A tryptophan on one strand of the target lies at the middle of the site, in an aromatic patch that includes a second tryptophan and neighbouring phenylalanines. The target is a cyclophilin TM1367-like domain-containing protein from Hyphomicrobiales, possibly just one domain of it, and the binder is an antibody Fv. All structures and binding effects described here are computed, and none has been measured.

Target: MSTTVRITIGDTAIDAVCRDTPTARAVVEACPFTAEANVWGEEVFFSAPIDAGDEADQKQVVEPGEIAYWVQGGAIAIGFGPTPASTGDEIRLVAPTNIWADAVGDVRALKAAKAGDPVRVEAV

Starting design: VH: QVQLVQSGAEVKKPGASVKVSCKASGYNILYSYINWVRQAPGQGLEWMGNIKPKKGETNYNEKFKNRVTMTRDTSTSTVYMELSSLRSEDTAVYYCAREQFLYFAYWGQGTLVTVSS VL: DIVMTQSPDSLAVSLGERATINCKSSQSLGYLDEGLYLLTWYQQKPGQPPKLLIYWAQLQRSGVPDRFSGSGSGTDFTLTISSLQAEDVAVYYCQNYNEDSFTFGGGTKVEIK

Backbone model:
């Protein structure tokens, strides 16, 4: 059974279909919650009030639409293009991350997000 | 908005203990480390350790690990730092700070602890 | 254990001139490929708690004036104030994160010449 989480950043909403992972379950359990957006190249990240450990299949270079969780930083991260850490067109996050959901639609919509934008995360 | 409010100044004698509180508001305190940093008069910043309130996990600077205890009361959104066996060199302002993304964006106002005989 | 060494201990700079503050670590701080570093800069004015300026060596906290910038890699990091303003008189601290621990540099006092 899959659950959809809606992540709204400023005026942009992204629906994310949760994977069957401990991180995804923790995010769903924490919903609804709010945060403040941070921008790092073509990536938006924000604090999540969850407690999850490193998963065996972490990724630092992600595919478009993969929604990540950075355990050490306590942050959900959504990369939609190159970051300051990237080589070429890769989407490279600051560290290896747990992938917990897959975006519905085009995450490039997050190009409109600005640092300081309100974030809301809610189960749909 | 995120706010960290600390307990008031303390005067202690050598050998005593002090317990400083830090009350957090404006965010869910369970999932962010609260760090304690001290600053002796005219000196630099010195990290003492941190606590993650949900399970009470702590990391202590080796310098203090035998004298410092960090605890929390989640029902009041408050963390505590207790320093025992106080000496005059422990005179300092003690700060709490919220750790986000491995840096400290929000700090308490500081608590002066004076240790004098 | 990582030692963070700041230089100079103090510096005096004329209004509108560039101030440069150095922070050197006892070992390489590389945490990720591409030299992304967990090094942070704080500003502290008398009687106040430190204020976050720069994180991950080079990123400005929201609301920090553009004249503040961070750079560096490996063991050598720099905070630059491109055009010193009166309100920039403060002590500046670098900070590193490594293996569940934080370490501050000794601080650099910036004054108006």

Residues are numbered sequentially along each chain, and those marked neither heavy nor light belong to the target. The central tryptophan is Trp70. In the starting design, heavy Phe101 and Leu102 meet it from CDR-H3, and light Trp56 from CDR-L2. On one flank, CDR-H1 and CDR-H2 face the loop of Pro49, Ile50 and Asp51. On the other, CDR-L1 faces Arg92, Val94 and Ala95. Each variant is made from the best design so far and compared with it.

Light Tyr31Phe, in CDR-L1, leaves the ranking about where it was. The tyrosine only grazes Gln72, and the phenylalanine packs against it. The hydroxyl seems to contribute little in this design, and with nothing gained the tyrosine stays.

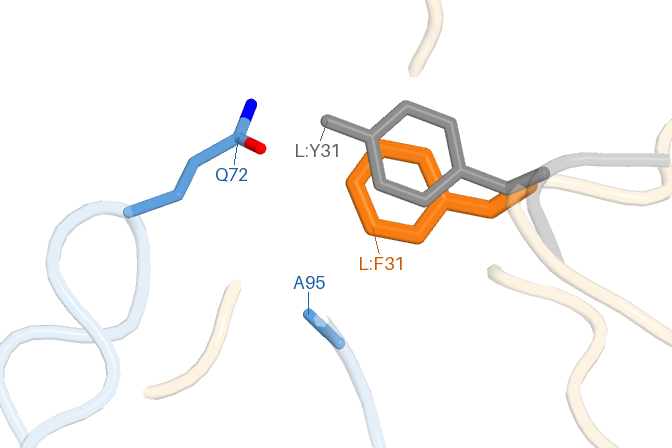
Light Tyr31Phe beside Gln72 and Ala95, with the old side chain in gray, the new one in orange and target residues in blue. These views use one predicted model apiece and draw its polar contacts as dashes; the text goes by what most predictions agree on, which may be fewer bonds.

Heavy Tyr31Arg, in CDR-H1, ranks far lower. The tyrosine lies against Pro49, Ile50 and Asp51, whereas the arginine variant cannot be placed on the target with confidence. A positive charge near Asp51 might look attractive, but a flexible, charged side chain is probably a poor cover for proline and isoleucine.

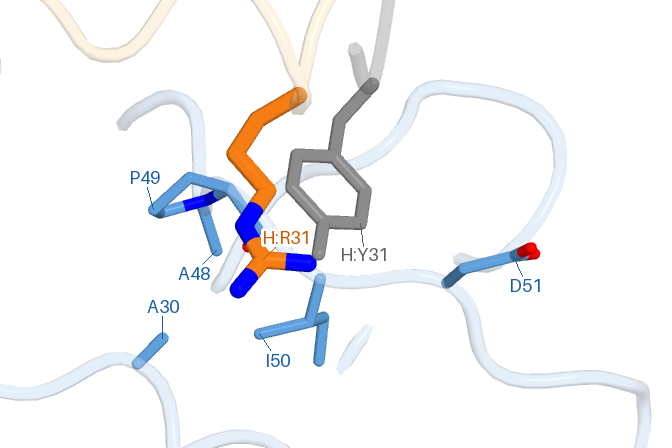
Heavy Tyr31Arg with Ala30, Ala48, Pro49, Ile50 and Asp51.

The predicted effect of light Trp56Asn is strongly negative. This CDR-L2 tryptophan spans Trp40, Phe45, Trp70 and Val94, and with asparagine no reliable binding mode emerges. A small polar amide would leave much of that hydrophobic surface uncovered.

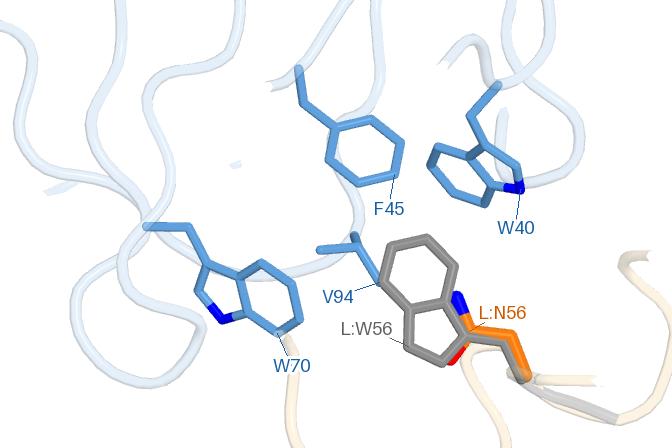
Light Trp56Asn laid onto the earlier design's pose, with Trp40, Phe45, Trp70 and Val94.

Heavy Lys52Thr, in CDR-H2, is expected to hurt badly. The lysine forms a salt bridge with Asp51, while the threonine variant has no well-defined position on the target. Threonine gives up both length and charge, and this variant alone cannot say which matters more.

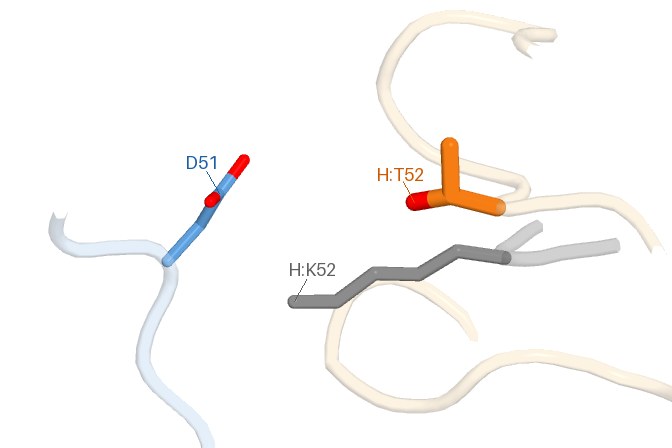
Heavy Lys52Thr next to Asp51.

With heavy Tyr31Glu, the design ranks lower. The ring's packing on Pro49, Ile50 and Asp51 gives way to an uncertain model of the complex. Glutamate would bring a negative charge close to Asp51 while offering little nonpolar surface to the rest of the loop.

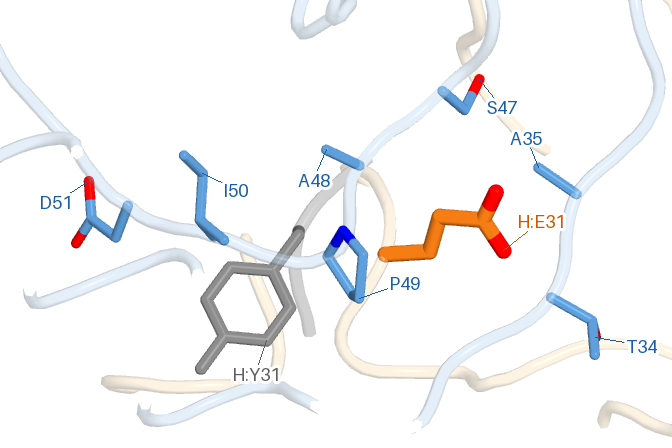
Heavy Tyr31Glu among Thr34, Ala35 and the stretch from Ser47 to Asp51.

Heavy Tyr31Ile makes no appreciable difference to predicted binding. Isoleucine keeps the contact with Pro49 but loses those that tyrosine makes with Ile50 and Asp51. This suggests that nonpolar packing on the proline is the main job here and that a ring is optional. The mutation is not kept.

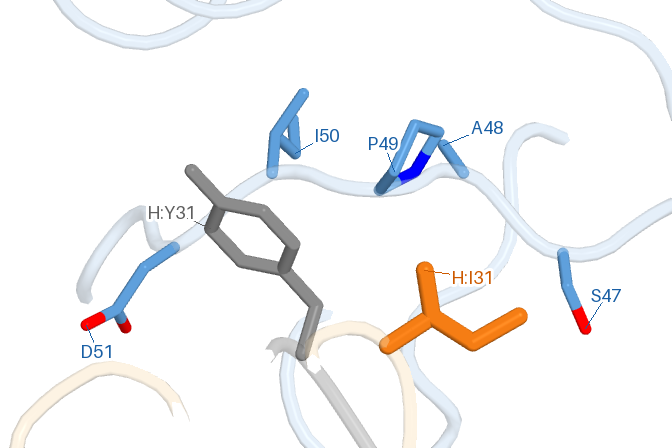
Heavy Tyr31Ile with Ser47, Ala48, Pro49, Ile50 and Asp51.

Light Trp56Tyr ranks much lower. Where tryptophan rests on Trp40, Phe45, Trp70 and Val94, tyrosine yields no trustworthy arrangement of the two partners. Taken with the asparagine result, this implies that an aromatic ring alone is not enough, and that the patch needs the breadth and shape of the indole.

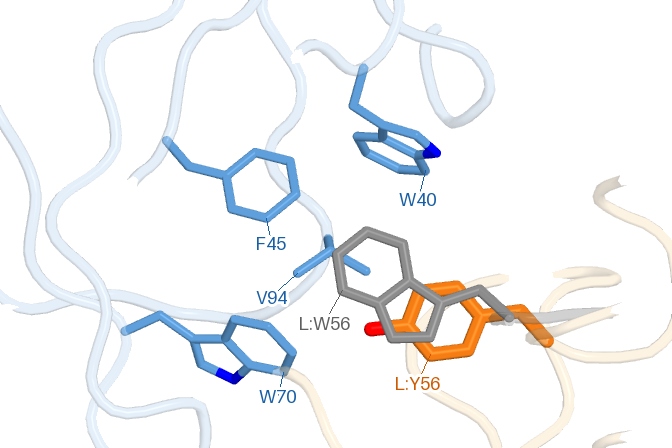
Light Trp56Tyr with Trp40, Phe45, Trp70 and Val94.

Heavy Asn28Thr, in CDR-H1, has a positive predicted effect and becomes the best design so far. The asparagine brushes Pro49, and the threonine makes no consistent contact with the target. Across the interface, light Tyr31 gains a hydrogen bond to Trp70. The local contacts do not explain the improvement, which may come from a subtle change in loop shape or in how the Fv sits.

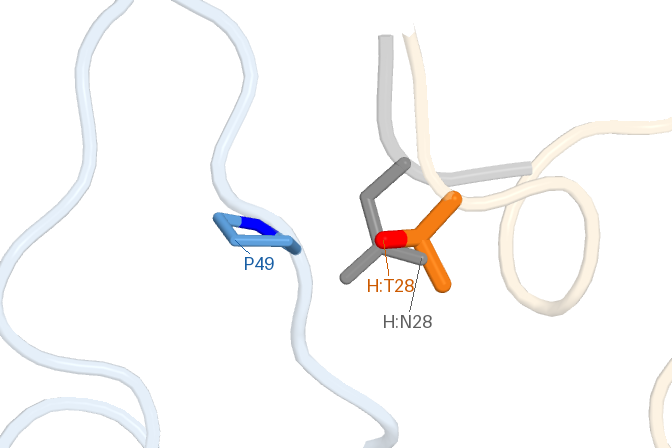
Heavy Asn28Thr near Pro49.

For heavy Phe101Trp, the predicted effect is sharply negative. The CDR-H3 phenylalanine nestles among Phe45, Phe46, Ser47, Trp70 and Ala75. Tryptophan loses Ala75 but keeps the others, reaches Asn38 and adds a hydrogen bond to Ser47. The contacts alone would not suggest such a drop. One reading is that the larger ring cannot settle as deeply into a pocket that suits phenylalanine.

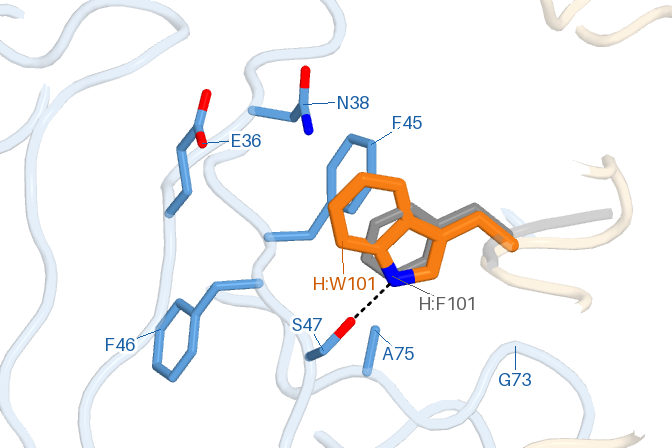
Heavy Phe101Trp with Glu36, Asn38, Phe45, Phe46, Ser47, Gly73 and Ala75.

Heavy Tyr31Asp falls far lower in the ranking. The tyrosine's contacts along Pro49, Ile50 and Asp51 are replaced by a complex too uncertain to interpret. Like glutamate, aspartate probably repels Asp51, and it has even less hydrocarbon to lay against the proline.

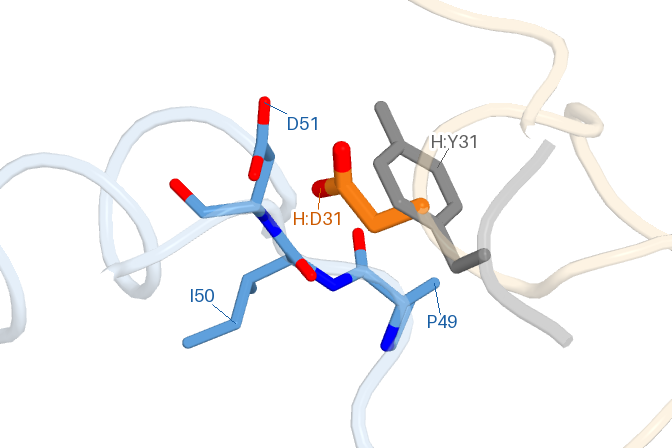
Heavy Tyr31Asp with Pro49, Ile50 and Asp51.

Light Leu59Phe, in CDR-L2, is expected to help and is carried forward. Leucine packs on Trp40, and phenylalanine holds that contact while extending to Pro84. A flat ring suits both tryptophan and proline, so wider nonpolar coverage is a likely source of the gain. Meanwhile, the salt bridge from heavy Lys52 to Asp51, seen in the starting design, reappears, and heavy Lys54 stops packing on that aspartate.

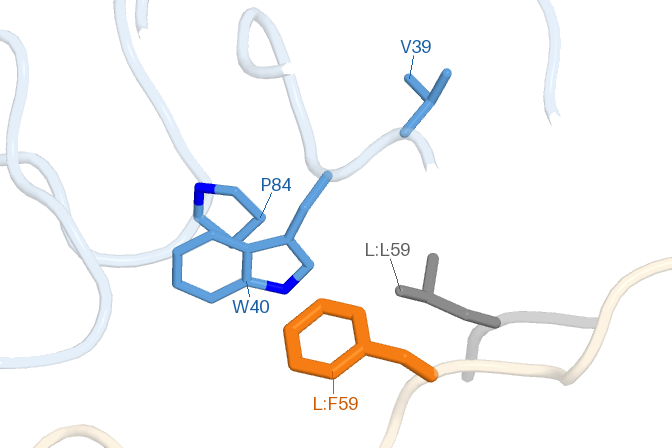
Light Leu59Phe with Val39, Trp40 and Pro84.

The predicted effect of heavy Tyr31Phe is neutral. Phenylalanine packs on Pro49, Ile50 and Asp51 just as tyrosine does, so the hydroxyl appears dispensable. Tyrosine is retained.

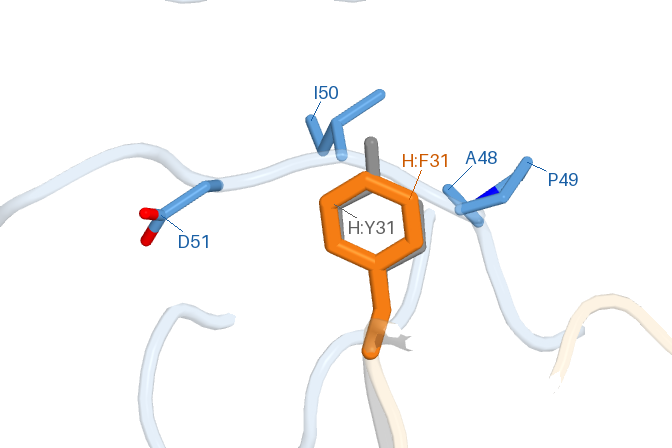
Heavy Tyr31Phe with Ala48, Pro49, Ile50 and Asp51.

Heavy Tyr31Lys is expected to hurt a great deal. Of the tyrosine's partners, lysine keeps only Pro49, and it forms no salt bridge with Asp51. Elsewhere, heavy Lys54 returns to Asp51 and heavy Phe101 gains a main-chain hydrogen bond with the backbone of Gly73, while light Phe59 loses Pro84. Isoleucine also touches only Pro49 and carries no penalty, so the likely problem is an unpaired charge against a nonpolar surface.

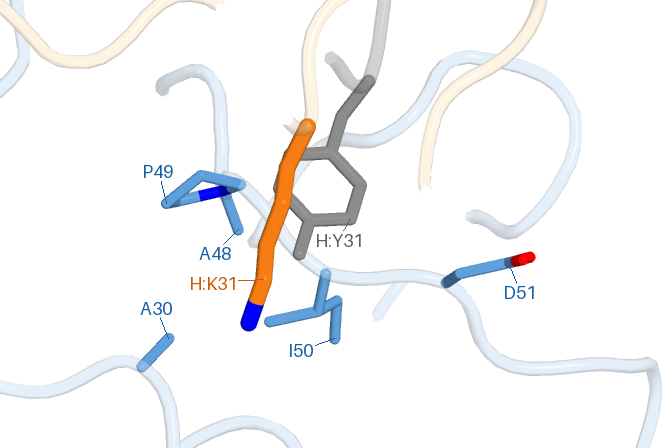
Heavy Tyr31Lys with Ala30, Ala48, Pro49, Ile50 and Asp51.

Heavy Lys52Tyr ranks higher and takes over as the best design so far. The lysine's salt bridge with Asp51 gives way to packing by the tyrosine ring, and nearby heavy Lys55 now pairs with the aspartate. Position 52 therefore seems not to need a charge of its own when a neighbour supplies one. Since lysine and tyrosine both serve and threonine does not, reaching Asp51 may be what counts.

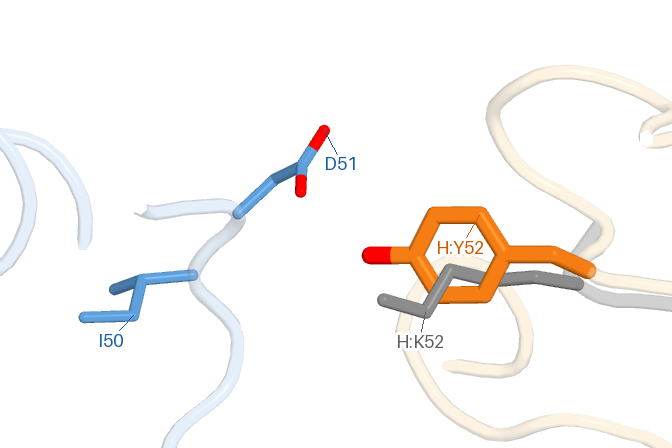
Heavy Lys52Tyr with Ile50 and Asp51.

Light Leu32Tyr, in CDR-L1, has a positive predicted effect and is kept as well. Leucine packs on Ala95, whereas tyrosine covers both Ala95 and Pro96, again setting an aromatic ring against a proline. Next door, light Asp33 gains a hydrogen bond to Gln60 and recovers its original salt bridge with Arg92, while light Glu34 loses its packing on Gln60. Both the ring and this polar rearrangement may contribute.

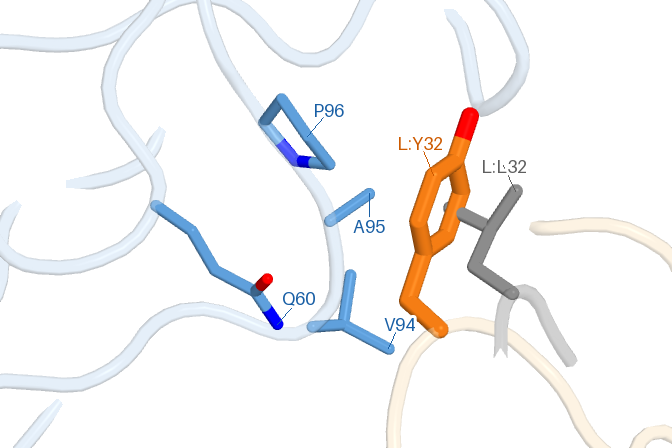
Light Leu32Tyr with Gln60, Val94, Ala95 and Pro96.

Heavy Tyr31Phe, now alongside heavy Tyr52 and light Tyr32, again ranks about level. Either ring lies on Pro49, Ile50 and Asp51, so the changed surroundings seem to create no role for the hydroxyl. The design keeps its tyrosine.

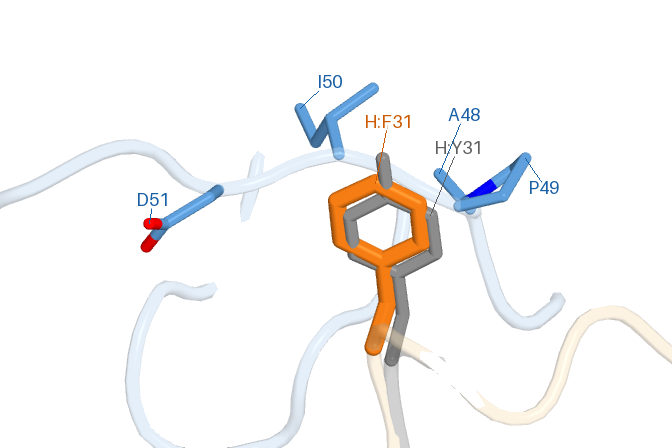
Heavy Tyr31Phe in the updated design, with Ala48, Pro49, Ile50 and Asp51.

Heavy Tyr31Arg, in this same background, ranks lower and is set aside. This time arginine can be placed, and it packs on Pro49, Ile50 and Asp51 as the tyrosine does, with no salt bridge. Heavy Thr28 loses a contact with Pro49 that it has picked up along the way, and light Trp56 gains one with Phe45. Touching the same residues is evidently not enough, probably because the charge finds no partner.

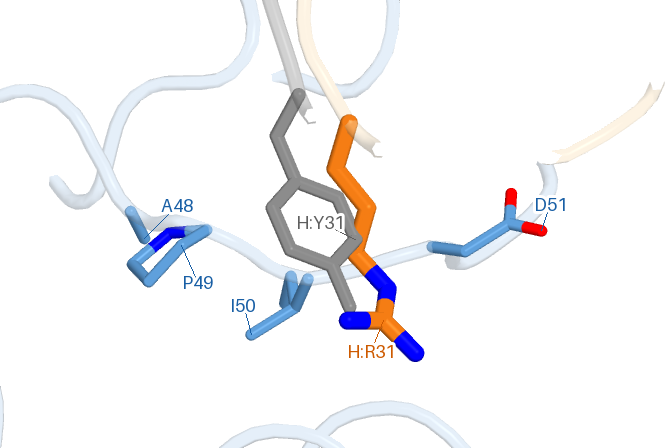
Heavy Tyr31Arg in the updated design, with Ala48, Pro49, Ile50 and Asp51.

The best design overall carries heavy Asn28Thr + heavy Lys52Tyr + light Leu32Tyr + light Leu59Phe. It ranks far higher than the starting design, and its interface is predicted with confidence.

Final design: VH: QVQLVQSGAEVKKPGASVKVSCKASGYTILYSYINWVRQAPGQGLEWMGNIYPKKGETNYNEKFKNRVTMTRDTSTSTVYMELSSLRSEDTAVYYCAREQFLYFAYWGQGTLVTVSS VL: DIVMTQSPDSLAVSLGERATINCKSSQSLGYYDEGLYLLTWYQQKPGQPPKLLIYWAQFQRSGVPDRFSGSGSGTDFTLTISSLQAEDVAVYYCQNYNEDSFTFGGGTKVEIK

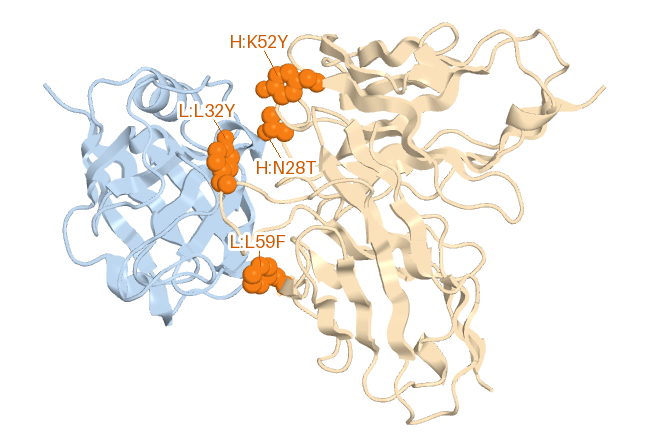
The whole final complex, with the target in pale blue, the binder in pale orange and the side chains that differ from the start as orange spheres.

At the centre of this target, the predictions favor closely fitted aromatics: phenylalanine at heavy 101, in the pocket by Phe45, Phe46 and Trp70, and tryptophan at light 56, over Trp40, Trp70 and Val94. Enlarging the first or shrinking the second carries a large predicted cost. Heavy Leu102 and light Leu36 add nonpolar packing around them. The final model also has hydrogen bonds from heavy Gln100 to Ser47, heavy Tyr106 to Glu36, light Tyr97 to Gln72, and light Tyr31 to Trp70 and Gln72. Of these supporting positions only light 31 is varied, and only before those bonds form.

At the rim, the predictions favor rings that reach the target's prolines, with phenylalanine at light 59 for Pro84 and tyrosine at light 32 for Pro96. Against Pro49, heavy 31 does about equally well as tyrosine, phenylalanine or isoleucine, and threonine is preferred to asparagine at heavy 28 for reasons that remain unclear. Heavy 52 does best as a tyrosine packed on Asp51. Charges appear to belong where they have a partner, as heavy Lys55 has in Asp51 and light Asp33 in Arg92. The predictions argue against a short side chain such as threonine at heavy 52, and against a charge of either sign at heavy 31.